# Designing an antibody against a CooT family nickel-binding protein

Target: MCLSKVYLREEGKDRLMVEEATRIAIGNDGTIEISSMFDENKNIHNCFIKEIDFIKSCTILGRKEDI

Starting Fv, with heavy (HC) and light (LC) chains each numbered sequentially: VH: QVQLVQSGAEVKKPGASVKLSCKASGYTFTNQYMNWVRQAPGQGLEWIGRINLKKGETSYAQKFQGRATLTADESTSTAYMELSSLRSEDTAVYFCARRGSDDYDRAFAYWGQGTLVTVSS VL: DIQMTQSPSSLSASVGDRVTITCRASQSSDKVVNWYQQKPGKAPKLLIYATDYLKSGVPSRFSGSGSGTDFTLTISSLQPEDFATYYCQQLDRGIATFGQGTKVEIK

Co-folded model of the target and the binder:
Amino acid sequence: MCLSKVYLREEGKDRLMVEEATRIAIGNDGTIEISSMFDENKNIHNCFIKEIDFIKSCTILGRKEDI
Amino acid sequence: QVQLVQSGAEVKKPGASVKLSCKASGYTFTNQYMNWVRQAPGQGLEWIGRINLKKGETSYAQKFQGRATLTADESTSTAYMELSSLRSEDTAVYFCARRGSDDYDRAFAYWGQGTLVTVSS
Amino acid sequence: DIQMTQSPSSLSASVGDRVTITCRASQSSDKVVNWYQQKPGKAPKLLIYATDYLKSGVPSRFSGSGSGTDFTLTISSLQPEDFATYYCQQLDRGIATFGQGTKVEIK
């Protein structure tokens, strides 16, 4: 069973944020909650889920534009 | 906001042990790691290990496995690093460090002031 | 284990110079690199995280780039306060590895 990698995509570049995510959830305030095997649990603000690739086992986040 | 305050300088003889402290303040953390990094005079930064302040789970650099012991007291928000069987090569400034508030930022944004440990005969 | 090798180990430069410091990871990966500045007697200070994100409050003359094995810190116009030692760092499943450092000295 592969664990999901989580990347932040900004300006066409992917930056690895979480190497082995075990859970990704969206909180009531739109915060992206990430649990991982090897790192602290994270609450990522001002981002949205842009893409989930089940074949590659990765999730791509985009940054929200402030309005 | 977040502050890491370390214990005072130590002078030790070879073969002794030292236990350093790092008190965190500024807000409540539930699932955070405290890292320990040392720097010998004129040398670079060397990661020793980390401890989860809530769970007590530890990881060590191979070089320090068996000599370094990391502990934490969640009730006082204090992390401890004990180094045994000291040698003159262990003379260094010891830092505690942790990541910043931006949850995708894994870099060490907060550092303690450092504690000088001198090991001399 | 991943090792990070910085180049050069030291350099001399004048105020206004463009300075480039490189950091090479021993293994190619999709991991990012962080950069720190340290002045004598002080704790390291985070400059750049996630390869090219500038930490809040850091002057825009600092920039980062790279991927895979090769990463770069650039100072576009060196200022007197930039004479310091610079360290790259990579994290791998919670394990931190620092480069050996690059000392930037006044010419």

Every structure here is modeled and every binding outcome is a prediction, not a measurement.

## Variant 1

Do HC R99G, HC Y104L and LC R93A weaken the starting design's association with the target?

Prediction: Yes, it weakens. Two arginines and an aromatic ring leave CDR-H3 and CDR-L3. Neither design has a reliable pose, so contacts cannot explain the drop.

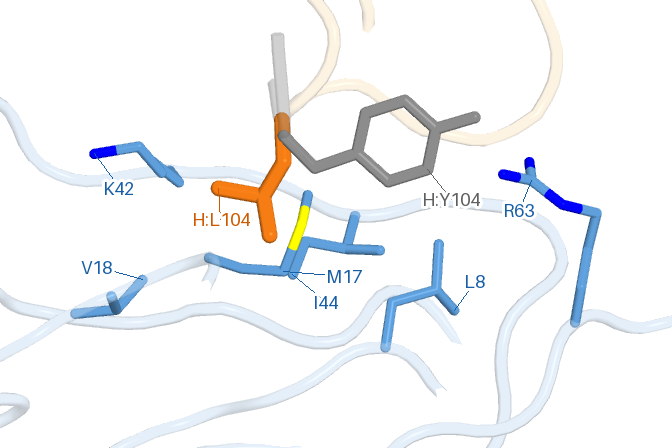
HC Y104L with target M17, K42 and I44, showing the old side chain gray, the new one orange and target residues blue. Each close-up shows one of several predicted models, with close polar atoms joined by dashes; the text goes by what most predictions agree on, which may be fewer bonds.

## Variant 2

How does HC Y104R, HC R106F and LC D30S compare with the starting design?

Prediction: Its affinity falls short. Arginine and aromatic side chains trade places in CDR-H3, and CDR-L1 loses a charge. Again, there is no dependable pose to interpret.

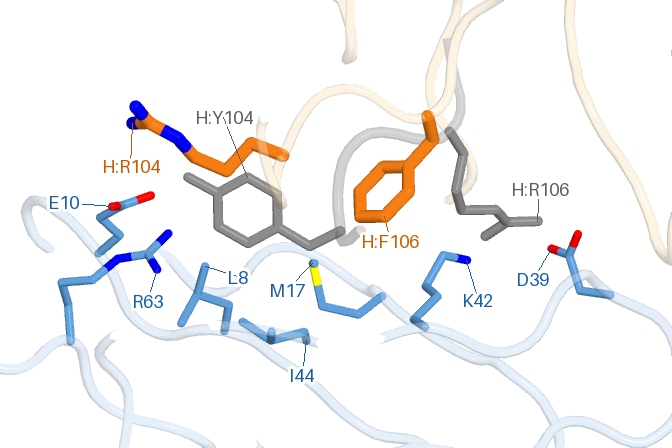
HC Y104R and HC R106F with target M17, D39 and K42.

## Variant 3

Would HC Y33N, LC V32N and LC D92H outcompete the starting design?

Prediction: Yes, plausibly, and this becomes the current lead. A defined pose emerges. HC N33 in CDR-H1 hydrogen-bonds to target E40, LC H92 in CDR-L3 does likewise with target E19, and LC N32 in CDR-L1 rests against target L16. Neutral hydrogen-bond donors probably suit these acidic loops, though no replacement is tested alone.

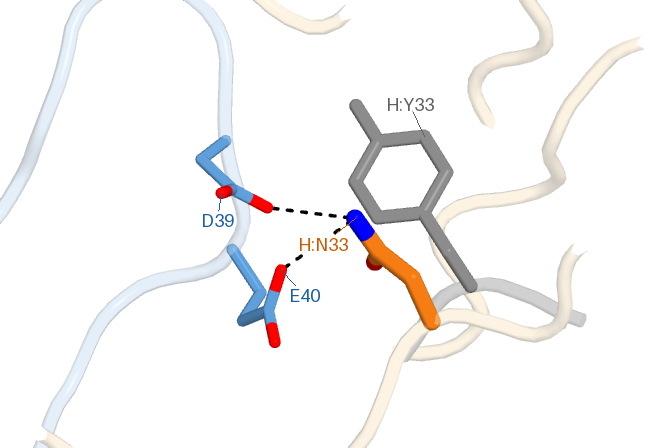
HC Y33N with target D39 and E40.

## Variant 4

How does HC N52D, LC Y49F and LC A50R bind compared with the current lead?

Prediction: Far more weakly, with no reliable pose. In the lead, HC N52 grazes target D39 and E40, while LC Y49 and LC A50 lie against target R15. The new aspartate and arginine would each face like charges, so repulsion is a reasonable suspect.

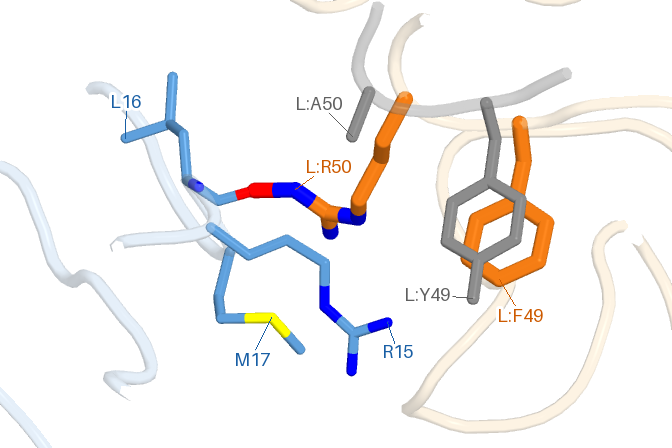
LC A50R and LC Y49F with target R15, L16 and M17.

## Variant 5

Do HC R106N, LC D30N and LC R93K disrupt association?

Prediction: Yes, severely, and the pose becomes uncertain. All three original residues form salt bridges: HC R106 with target E19, LC D30 with target K5, and LC R93 with target E20. The asparagines carry no charge, and lysine may not reproduce arginine's geometry.

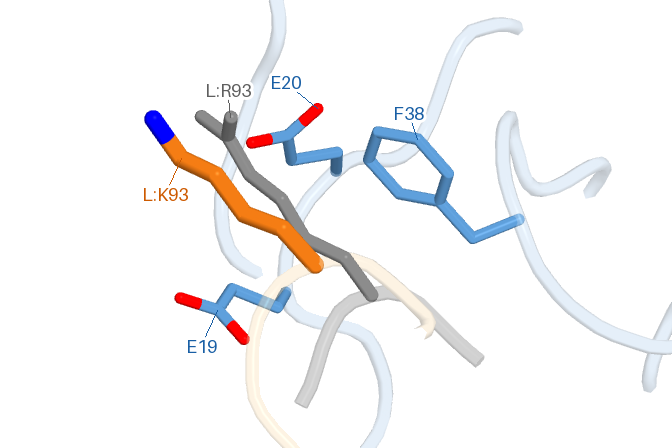
LC R93K with target E19, E20 and F38.

## Variant 6

How does HC N33Y, HC Y104P and LC D30S compare in affinity?

Prediction: It falls far short of the lead and has no settled pose. It gives up the asparagine bonded to target E40 and the aspartate bonded to target K5 and Y7. HC Y104 has no lasting contact to lose, but proline could distort its loop.

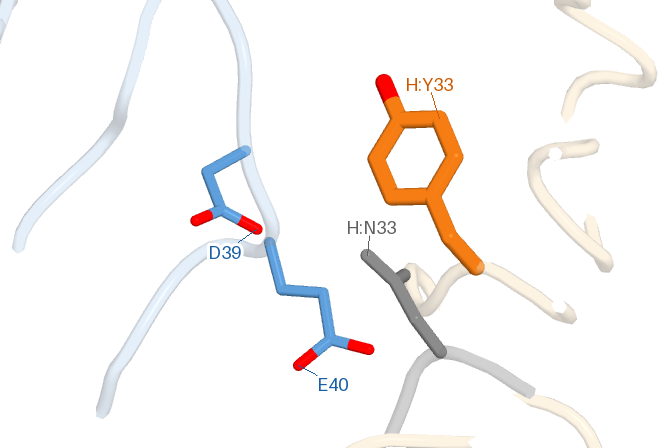
HC N33Y with target D39 and E40.

## Variant 7

Would HC Q32I and HC Y104G outcompete the current lead?

Prediction: Yes, it likely would, and both replacements carry forward. In CDR-H3, HC G104 makes a backbone hydrogen bond to target R15 that the tyrosine lacks, perhaps because glycine lets the loop approach. HC I32 only brushes target E40, as glutamine does, and LC H92 loses its packing against target E19.

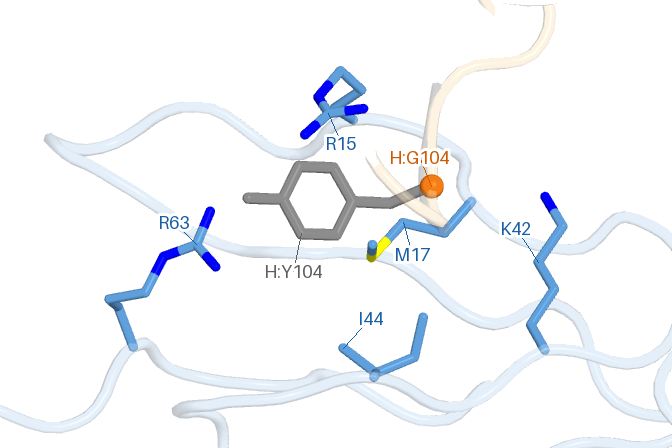
HC Y104G with target R15, M17 and K42.

## Variant 8

How does HC G100N and HC D105P bind compared with the lead?

Prediction: More tightly, making it the new lead. Proline surrenders a salt bridge to target R15, but position 100, previously unengaged, gains a backbone hydrogen bond to target K42. HC R99 now pairs with target D39, and HC S101 bonds backbone to backbone with target N43. A better-shaped CDR-H3 may outweigh the lost charge pair.

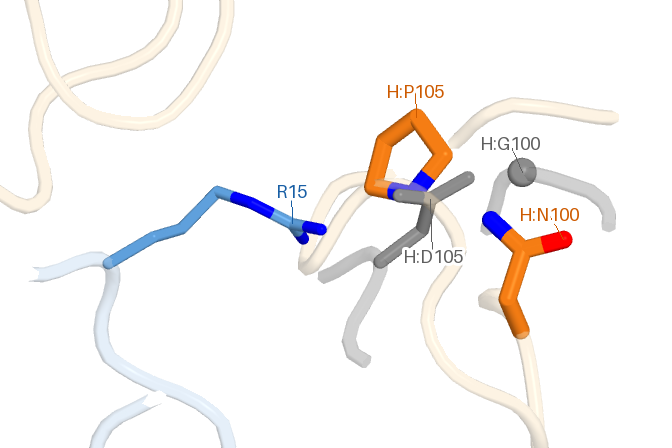
HC D105P and HC G100N with target R15.

## Variant 9

Do HC P105E, HC R106K and LC Y49L disrupt association?

Prediction: Yes, badly, leaving no trustworthy pose. In the lead, HC R106 bridges target E19 and D39, which lysine may struggle to span. Removing the proline, which only skims target R15, or the framework tyrosine packed against R15 could also contribute.

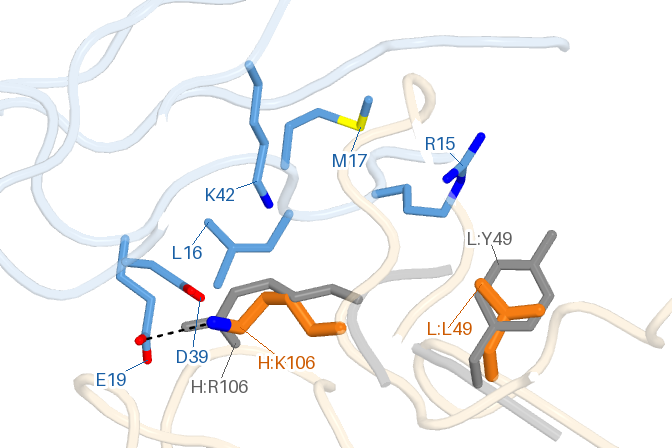
HC R106K and LC Y49L with target R15, E19 and D39.

## Variant 10

How does HC I32L and HC R106T compare in affinity?

Prediction: It falls well below the lead. Leucine preserves isoleucine's packing against target E40, but threonine trades the salt bridges to target E19 and D39 for a hydrogen bond to target K42. The HC R99 bridge to D39 also disappears. The missing arginine looks the likelier cause.

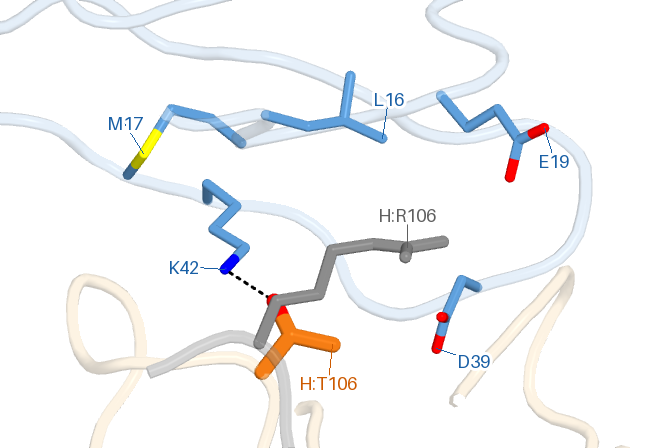
HC R106T with target E19, D39 and K42.

## Variant 11

Would HC R99P, HC D103E and LC D30L outcompete the lead?

Prediction: Yes, plausibly, and all three are kept. HC E103 retains aspartate's salt bridge to target R63 and, being longer, also hydrogen-bonds to the backbone of target H45. LC L30 exchanges polar bonds for packing against target K5, L16 and E19. HC P99 loses salt bridges to target D39 and E40 but still touches E40, while HC D102 gains bonds to the backbone of target N41 and N43. Here, fit seems to compensate for lost charges.

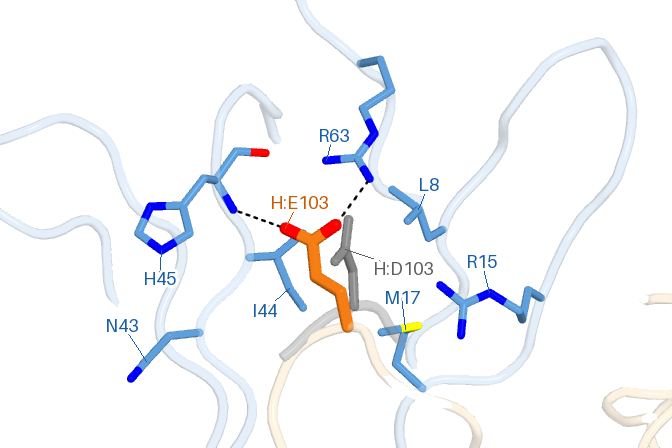
HC D103E with target I44, H45 and R63.

## Variant 12

How does HC N100Y, HC E103M and LC D52E bind compared with the lead?

Prediction: Much more weakly, without a dependable pose. Methionine cannot keep the salt bridge to target R63. Tyrosine may crowd the backbone bond to target K42, and lengthening LC D52 in CDR-L2 may misalign its pairing with target K13.

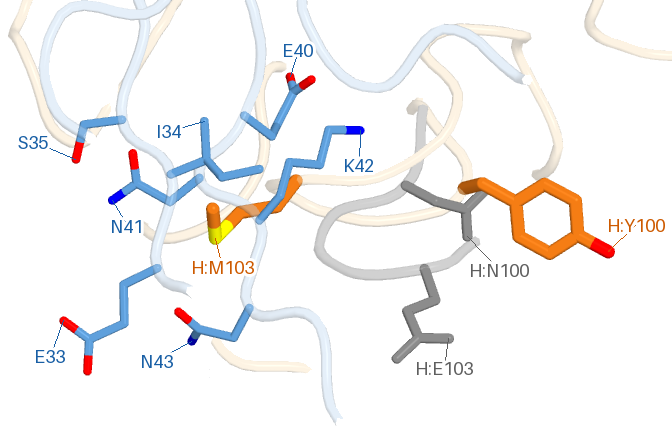
HC E103M and HC N100Y overlaid on the lead's pose, with target N41, K42 and N43.

## Variant 13

Do HC R50N and LC R93H disrupt association?

Prediction: Yes, substantially, and the pose shifts. HC R50 in CDR-H2 hydrogen-bonds to the backbone of target F38, which asparagine hardly reaches. LC H93 keeps arginine's contacts with target E19 and F38 but loses the salt bridge to E20. New backbone bonds elsewhere apparently cannot compensate.

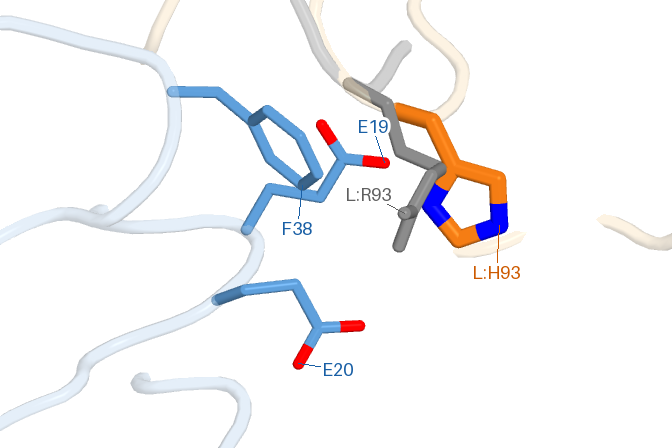
LC R93H with target E19, E20 and F38.

## Variant 14

How does HC R50Y and HC G104P compare in affinity?

Prediction: It trails the lead by far, with an uncertain pose. The arginine bonded to target F38 is gone again. HC G104 now only grazes target R15, but proline may forbid a backbone shape that glycine allows.

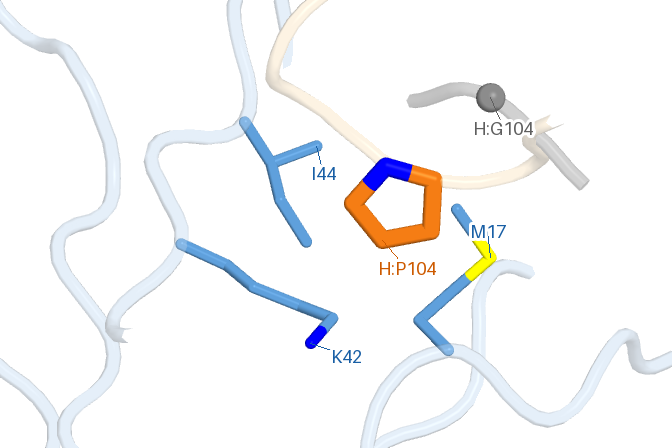
HC G104P with target M17, K42 and I44.

## Variant 15

Would HC R50T, HC E103Q and LC Y53F outcompete the lead?

Prediction: No, it would likely lose heavily, and no clear pose remains. Threonine is probably too short to reach target F38, and glutamine lacks the charge that pairs with target R63. Phenylalanine keeps the ring that lies against target K13 and R15, dropping only the hydroxyl.

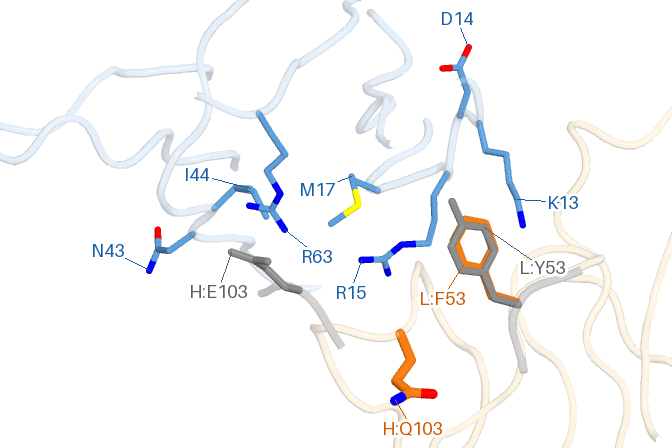
HC E103Q and LC Y53F overlaid on the lead's pose, with target K13, R15 and R63.

## What this target wants

Variant 11 is the best design, predicted to bind far better than the start, with a confidently modeled interface. It combines the replacements from variants 3, 7, 8 and 11.

Final sequence: VH: QVQLVQSGAEVKKPGASVKLSCKASGYTFTNINMNWVRQAPGQGLEWIGRINLKKGETSYAQKFQGRATLTADESTSTAYMELSSLRSEDTAVYFCARPNSDEGPRAFAYWGQGTLVTVSS VL: DIQMTQSPSSLSASVGDRVTITCRASQSSLKNVNWYQQKPGKAPKLLIYATDYLKSGVPSRFSGSGSGTDFTLTISSLQPEDFATYYCQQLHRGIATFGQGTKVEIK

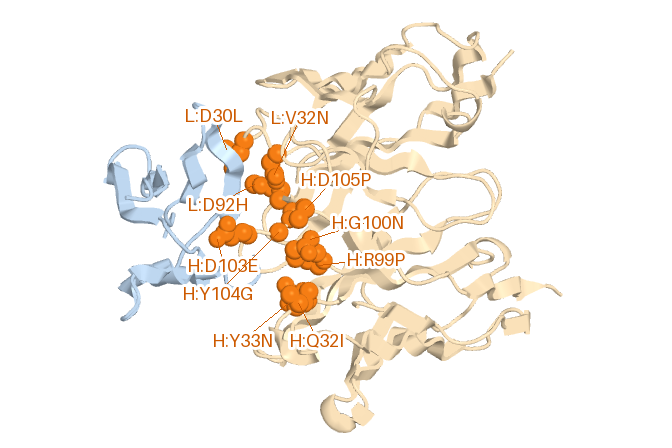
The final complex, with the target pale blue, the binder pale orange and side chains changed from the start as orange spheres.

At the target's acidic loops, the predictions favor long, positive side chains: HC R106 for E19 and D39, LC R93 for E20, and HC R50 for the F38 backbone. Neutral donors complete this side, with HC N33 at target E40 and LC H92 at target E19.

The target's basic residues appear to want acids, HC E103 for R63 and LC D52 for K13. Packing comes from LC Y49, LC A50 and LC Y53 around target R15, and LC L30 and LC N32 at target L16. In CDR-H3, the models favor HC P99, N100, D102, G104 and P105, a combination that bonds to the target along N41 to N43.

The predictions argue against replacing those three arginines, neutralizing HC E103, putting proline at HC 104 or placing like charges face to face. Because every variant changes several residues, these preferences remain inferences.